Mutating a nanobody against the RskA C-terminal domain

The target is the anti-sigma K factor RskA C-terminal domain-containing protein from Cereibacter changlensis.

Target sequence: MAVEPRPAAPALTATLSATAEPLTFAASYDAATEELTVTHTAGPNPGADSSYELWVIVGAGAPASLGLIDAQTVTRNLPALTPGATLAVSREPLGGSPDGAPTEVLVSGVVTSS

Starting nanobody, numbered sequentially along the chain: QVQLQESGGGLVQPGGSLRLSCAASGRTISDYLASWFRQAPGKEREFVAVALAGTGTTFYADSVQGRFTVSRDDAKNTVYLQMNSLKPEDTAVYYCAIGKGFKKESKYDYWGQGTQVTVSS

The two are predicted to dock like this:
């Protein structure tokens, strides 16, 4: 009977929230698949004329879009995410940011090792 | 009703430093982005720096990167701008703002009255 190593839990997580804002998202990152999963865990959906957009910020870099959050759970391929990056969700015009930068940043969270 | 009051402006020689403060009252700023904008004579107001709510992650205009540092002390309901290596081009009225607008001034909800910074020999 060989001793089987336990599978590692997802290596990285973030909670995107604000103190007075009910809106919350939970993020988990699987380094083996390089997939980031983001779940809308609390708070309202965007209004009919707006969208939520997901952003990653690494170091001093500009926010990079990871696309819209248009379902309760979305999955994105994101190579090489590391602890210390910031994830953020913005409110955008319907269809997303018109200029490649967040319009209204609602919540953010720091990616940490779990 | 939110009020923002900037302080710390003044006259300084090139290469000098100033630290601006922005005291907020009437509302806790912890859920808002905190930013600085500036307006030089004859120019449109421009983004200088922003600190995100919660994380405190900071972003700067290219013209001030490496010289200015924005910070926030949510317990004191106050935003700061440390300005080092000042140049005559930094001469402007500096405005504190809170909101959700990242770099877009039209998306900031509350604005201070401004404080003058003059960099001149």
């Amino acid at each position: 009977m060989a001793v089987e190593p336990r599978p590692a839990a997802p290596a990285l997580t973030a909670t995107l929230s604000a103190t007075a804002e009910p809106l919350t998202f939970a993020a988990s990152y699987d380094a083996a698949t390089e997939e980031l999963t983001v779940t809308h865990t609390a708070g309202p959906n965007p209004g009919a004329d707006s969208s939520y957009e997901l952003w990653v910020i690494v170091g001093a870099g500009a926010p990079a879009s990871l696309g819209l959050i248009d379902a309760q759970t979305v999955t994105r391929n994101l190579p090489a995410l590391t602890p210390g990056a910031t994830l953020a969700v913005s409110r955008e015009p319907l269809g997303g940011s018109p200029d490649g930068a967040p319009t209204e940043v609602l919540v953010s969270g720091v990616v940490t090792s779990s | 009703q939110v009020q923002l009051q900037e302080s710390g402006g003044g006259l300084v020689q090139p290469g000098g430093s100033l630290r601006l403060s922005c005291a907020a009252s009437g509302r806790t700023i912890s859920d808002y982005l905190a930013s600085w904008f500036r307006q030089a004579p004859g120019k449109e107001r421009e983004f200088v720096a922003v600190a995100l709510a919660g994380t405190g992650t900071t972003f700067y205009a290219d013209s001030v990167q490496g010289r200015f540092t924005v910070s926030r002390d949510d317990a004191k309901n106050t935003v700061y701008l440390q300005m080092n290596s000042l140049k005559p081009e930094d001469t402007a009225v500096y405005y504190c703002a809170i909101g959700k607008g990242f770099k877009k001034e039209s998306k900031y909800d509350y604005w201070g009255q401004g404080t003058q910074v003059t960099v001149s020999s």

All the structures and binding effects that follow come from computation, and none has been measured.

1. How would you rate L52I in the binder's CDR2: does it help, hurt, or do neither? Prediction: It hurts. L52 only grazes target T86, V105 and S108, yet with isoleucine the binder has no reliable modelled placement. Branching next to the backbone may fit this spot poorly. The starting nanobody remains the template, the best design so far, on which the next is built.

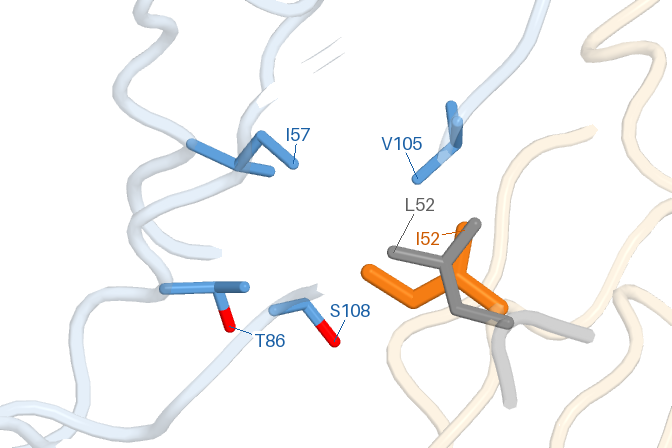
L52I beside target I57, T86, V105 and S108, with the old side chain gray, the new one orange and target residues blue. Only one of the repeated predictions is pictured each time, with dashes for its possible hydrogen bonds; the description keeps to bonds found in a majority of the models.

2. Suppose CDR1 carries D31S. Does the nanobody become a poorer binder? Prediction: Yes, a poorer one. D31 rests against target T19 and A20 and hydrogen-bonds to their backbone, whereas the serine design cannot be placed with confidence. Serine is shorter and uncharged, so it probably holds this loop less well.

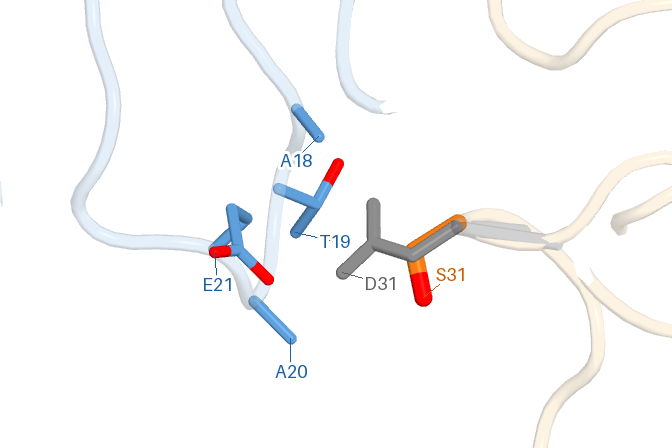
D31S beside target A18, T19, A20 and E21.

3. Up, down, or flat: where does binding go with F59V and G101L together? Prediction: Far down. In the template, F59 of CDR2 lies against target I57 and P63, and G101 of CDR3 just brushes target T103. The new design has no dependable bound arrangement, and this pair alone cannot tell us which mutation is responsible.

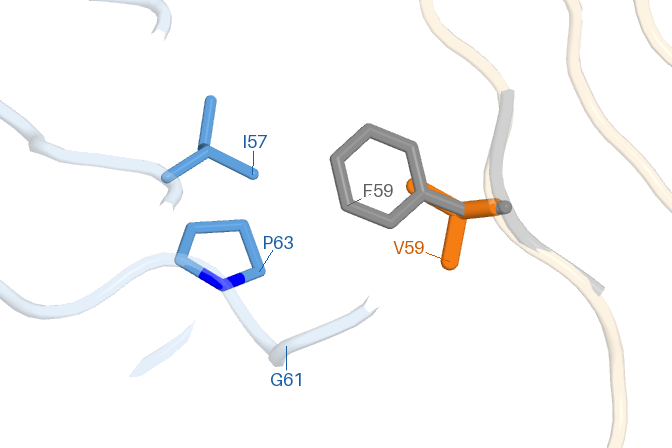
F59V beside target I57, G61 and P63.

4. What consequence does combining D31Y with L52T have for binding? Prediction: It becomes much weaker. Tyrosine replaces the aspartate bonded to target T19 and A20, threonine replaces the leucine near target V105, and the binder's position becomes uncertain. Both sites have already been sensitive to change, so either mutation could contribute.

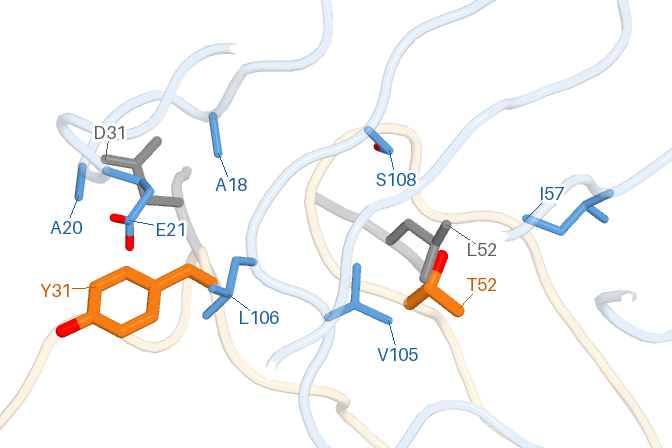
D31Y and L52T with target A18, A20, E21, I57, V105 and S108.

5. Is the L52G design a better binder than the template? Prediction: No, a far worse one. Glycine removes the side chain that skims target T86, V105 and S108, and no convincing complex emerges. Such light contacts hardly explain so large a loss; leucine may also support the shape of CDR2.

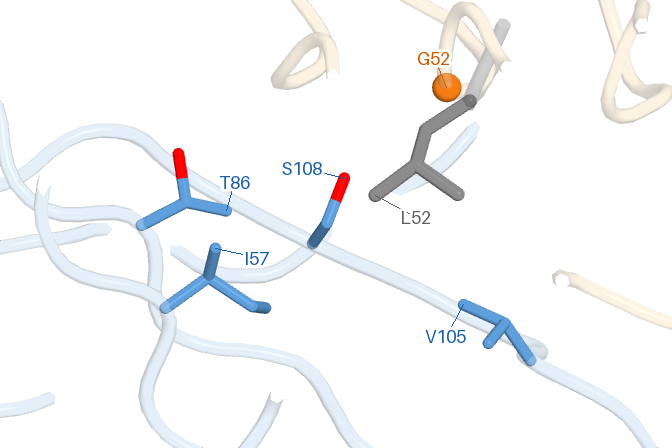
L52G beside target I57, T86, V105 and S108.

6. Could you tell me whether K100P in CDR3 is likely to hurt the interaction? Prediction: No, it probably stays about the same. Proline gives up lysine's salt bridge to target E21 but keeps the packing against target E104 and the backbone hydrogen bond with V105. The backbone therefore seems to matter more here than the charge. With no gain, the template keeps K100.

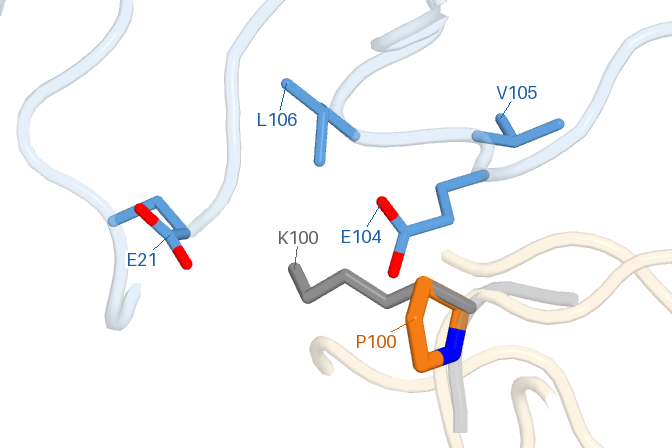
K100P beside target E21, E104, V105 and L106.

7. Rate D31N: helpful, harmful, or neutral? Prediction: Very harmful. Asparagine is nearly the shape of aspartate, yet the hold on target T19 and A20 gives way to an uncertain placement. A likely reason is that backbone NH groups favor a charged carboxylate, with two accepting oxygens, over a neutral amide.

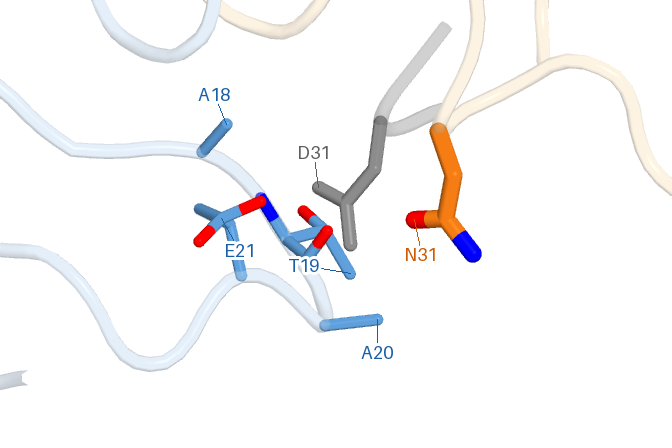
D31N beside target A18, T19, A20 and E21.

8. Suppose we have D31V instead. Is this a poorer binder than the template? Prediction: Yes, a much poorer one. Valine's side chain cannot hydrogen-bond to the backbone of target T19 and A20, and the binder finds no trustworthy position. Nonpolar packing apparently cannot stand in for aspartate's bonds.

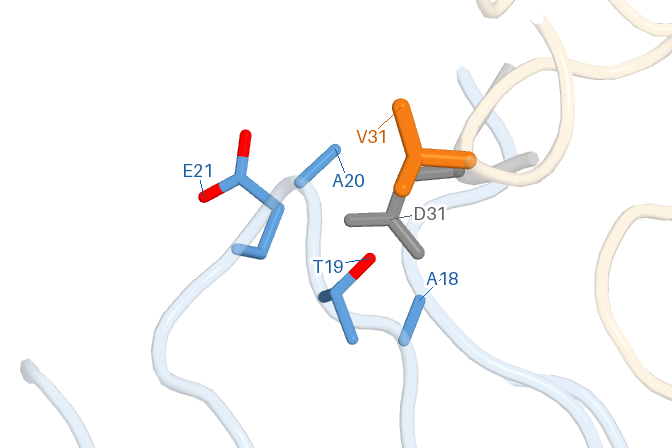
D31V beside target A18, T19, A20 and E21.

9. Does K103R in CDR3 send binding up, send it down, or leave it flat? Prediction: Up. Neither lysine nor arginine touches the target steadily here. Elsewhere, binder T57 gains packing against target T86, binder F59 trades target I57 for A62, and binder K104 loses its hydrogen bond to target T103. These mixed shifts do not clearly explain the gain. K103R joins the template.

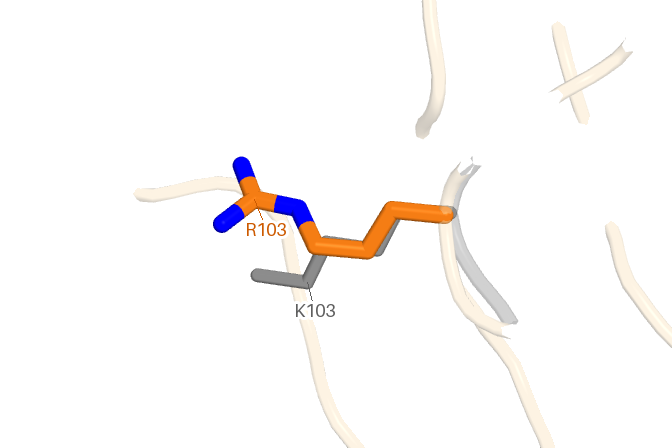
K103R, with no target residue near enough to be drawn.

10. What does L33F in CDR1 do to binding? Prediction: Binding becomes far weaker. L33 sits against target V105, while the phenylalanine design has no well-defined bound position. Both side chains are hydrophobic, which suggests that the ring is too bulky for the space.

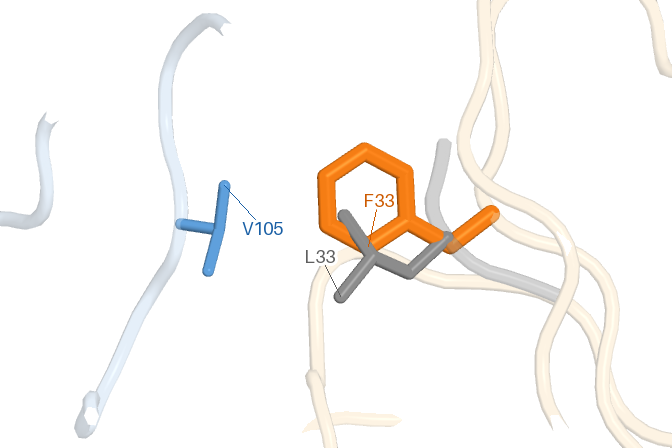
L33F beside target V105.

11. Does K107S in CDR3 give the better binder? Prediction: No, a much worse one. In the template, K107 lies along target T103 and E104; with serine, the complex cannot be modelled reliably. Serine probably lacks the reach, and losing a positive charge near E104 may add to the cost.

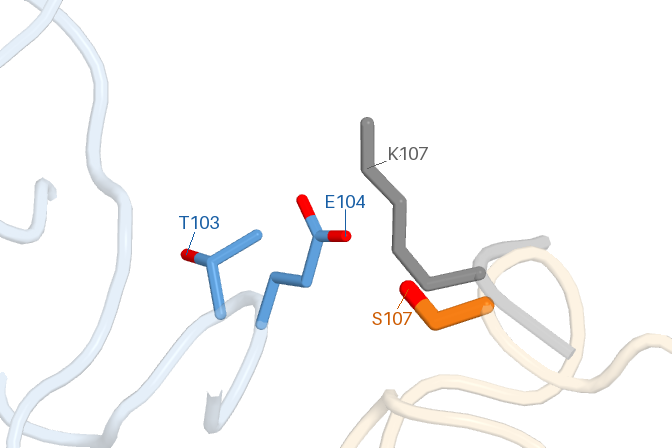
K107S beside target T103 and E104.

12. Would you expect G101L, without F59V, to hurt the interaction? Prediction: Yes, severely. Glycine makes only glancing contact with target T103, and leucine leaves the binder without a credible placement. The loop may need glycine's small size or its backbone freedom. This mutation could be enough to account for design 3, leaving the effect of F59V unknown.

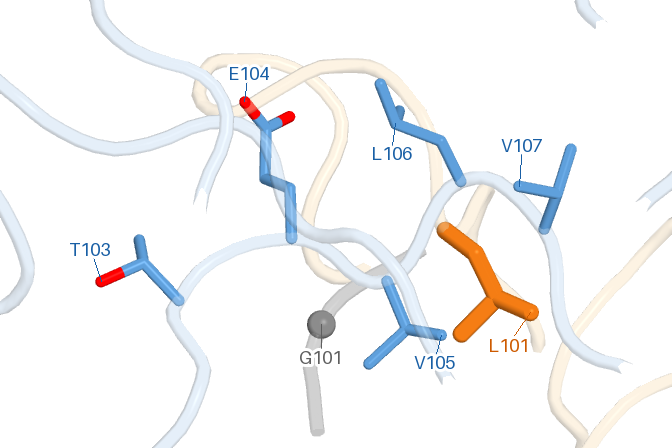
G101L beside target T103, E104, V105, L106 and V107.

13. How does F59L rate: a help, a harm, or neutral? Prediction: Roughly neutral. Phenylalanine contacts target A62 and P63, whereas leucine leans on target I57, and binder K104 regains its hydrogen bond to target T103. One hydrophobic contact seems to substitute for another. The template keeps F59.

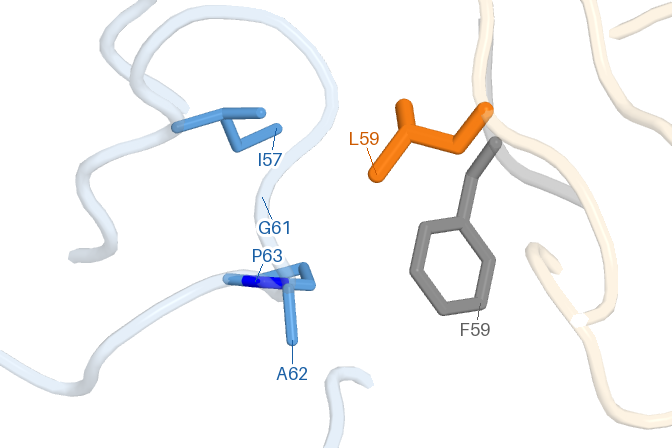
F59L beside target I57, G61, A62 and P63.

14. Suppose T58P is present in CDR2. Does the binder become poorer? Prediction: No, it becomes better. Threonine has no lasting target contact, and proline only brushes target G59 and A60. However, binder framework residue Y60 now meets target A60, binder F102 meets target A101, and binder R103 forms a salt bridge with target D99. Proline restricts the backbone, which may seat the nanobody better against both target loops. T58P is carried forward.

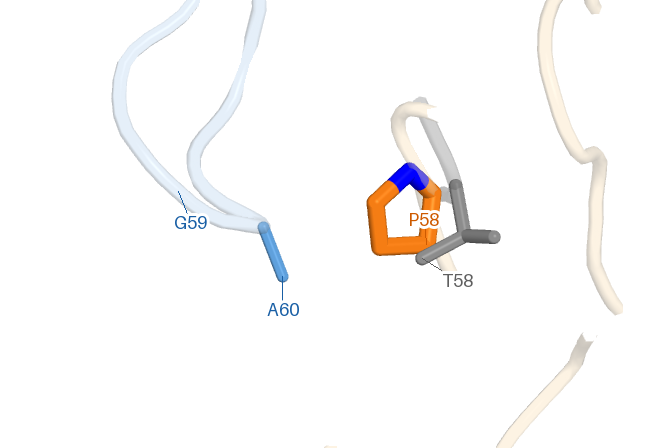
T58P beside target G59 and A60.

15. Up, down, or flat: how do L33N and G54V together affect binding? Prediction: Far up. N33 exchanges leucine's packing against target V105 for a hydrogen bond to that residue's backbone. V54 in CDR2 reaches target A18, where glycine has no steady contact. Binder L52 also settles against target V105, while binder T55 gains packing with target T86 and a hydrogen bond to S108. An amide suits an exposed strand backbone and valine suits a small nonpolar patch, but we cannot divide the credit. Both mutations enter the template.

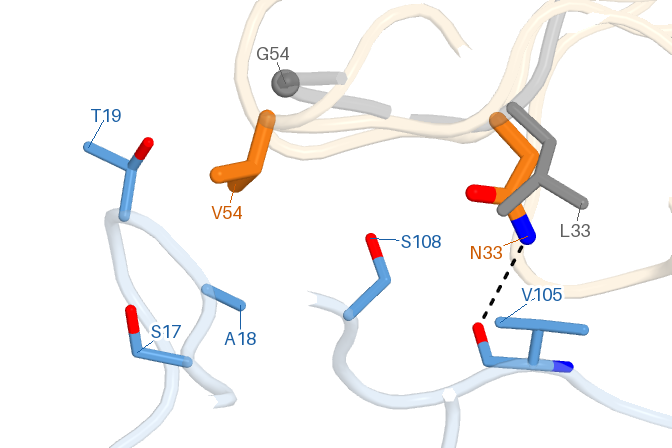
G54V and L33N with target S17, A18, T19, V105 and S108.

16. What consequence does L52F have for binding? Prediction: It becomes weaker. Phenylalanine touches target V105 as leucine does, but binder P58 loses target A60, and binder R103 loses both its salt bridge to target D99 and its packing against A101. The larger ring may nudge the binder away from those loops. L52 stays.

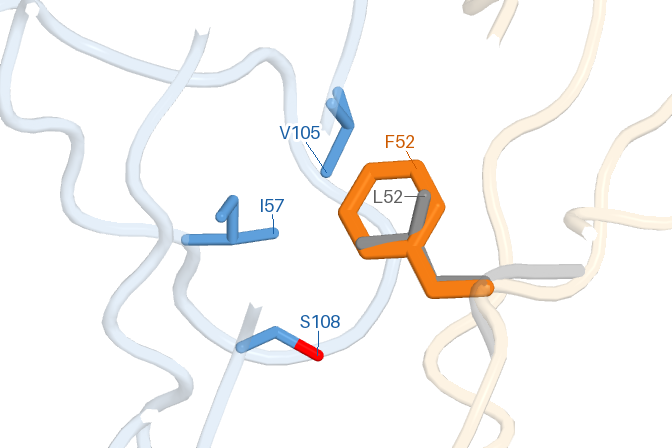
L52F beside target I57, V105 and S108.

17. Is the P58V design the better binder here? Prediction: No, a comparable one. Proline rests against target A60, and valine makes no consistent contact, so that packing appears dispensable. Proline's ring is evidently not required in this template either, which cautions us against explaining design 14 by rigidity alone. The template keeps P58.

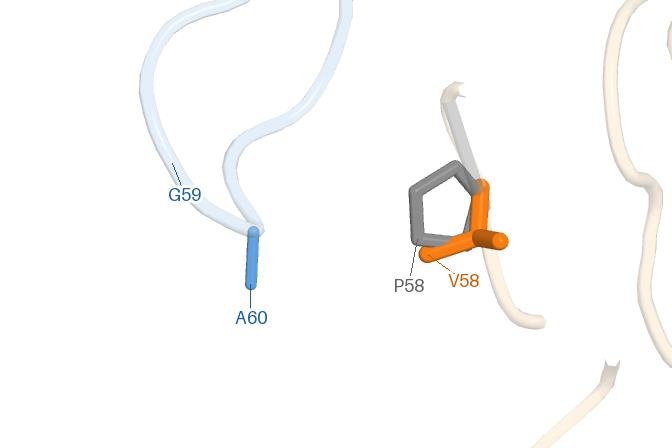
P58V beside target G59 and A60.

The best overall is design 15, which carries L33N, G54V, T58P and K103R. Its interface is modelled with confidence, and it is predicted to bind far better than the starting nanobody.

Final sequence: QVQLQESGGGLVQPGGSLRLSCAASGRTISDYNASWFRQAPGKEREFVAVALAVTGTPFYADSVQGRFTVSRDDAKNTVYLQMNSLKPEDTAVYYCAIGKGFRKESKYDYWGQGTQVTVSS

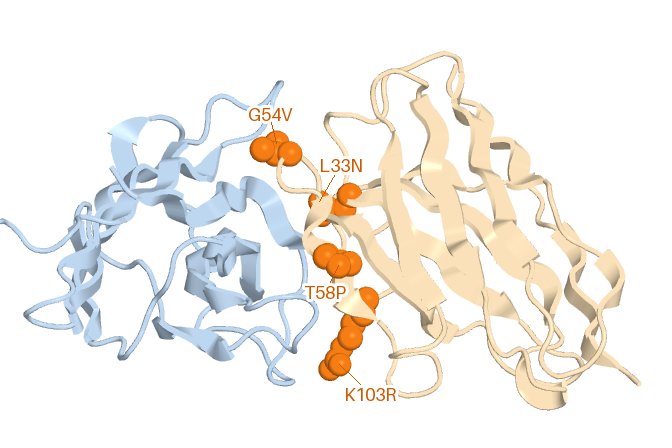
The whole final complex, with the target pale blue, the binder pale orange and the side chains from L33N, G54V, T58P and K103R as orange spheres.

So what does this target want from a binder? The predictions favor hydrogen bonds to its backbone: from binder D31 to target A20, from binder N33 and the backbone of K100 to target V105, and from the backbone of binder F102 to target T103. Around these they favor close packing, with binder L52 on target V105, V54 on target A18, and the F102 ring among target P63, A101, P102 and V105. N33 and V54 are supported only as a pair.

In the modelled complex, binder T55 and T57 add hydrogen bonds to target S108 and T86, while binder positions 58 to 60 cover the target loop from A60 to P63. Proline or valine serves at 58, and phenylalanine or leucine at 59. Near the target's acidic D99 and E104, the favored design has long, positive side chains in R103, K104 and K107, although the charge at binder position 100 appears optional.

The predictions argue against replacing binder D31, even with asparagine, and against exchanging L52 for something smaller, differently branched or aromatic. They also disfavor a bulky ring at 33, leucine in place of G101, and shortening K107 to serine.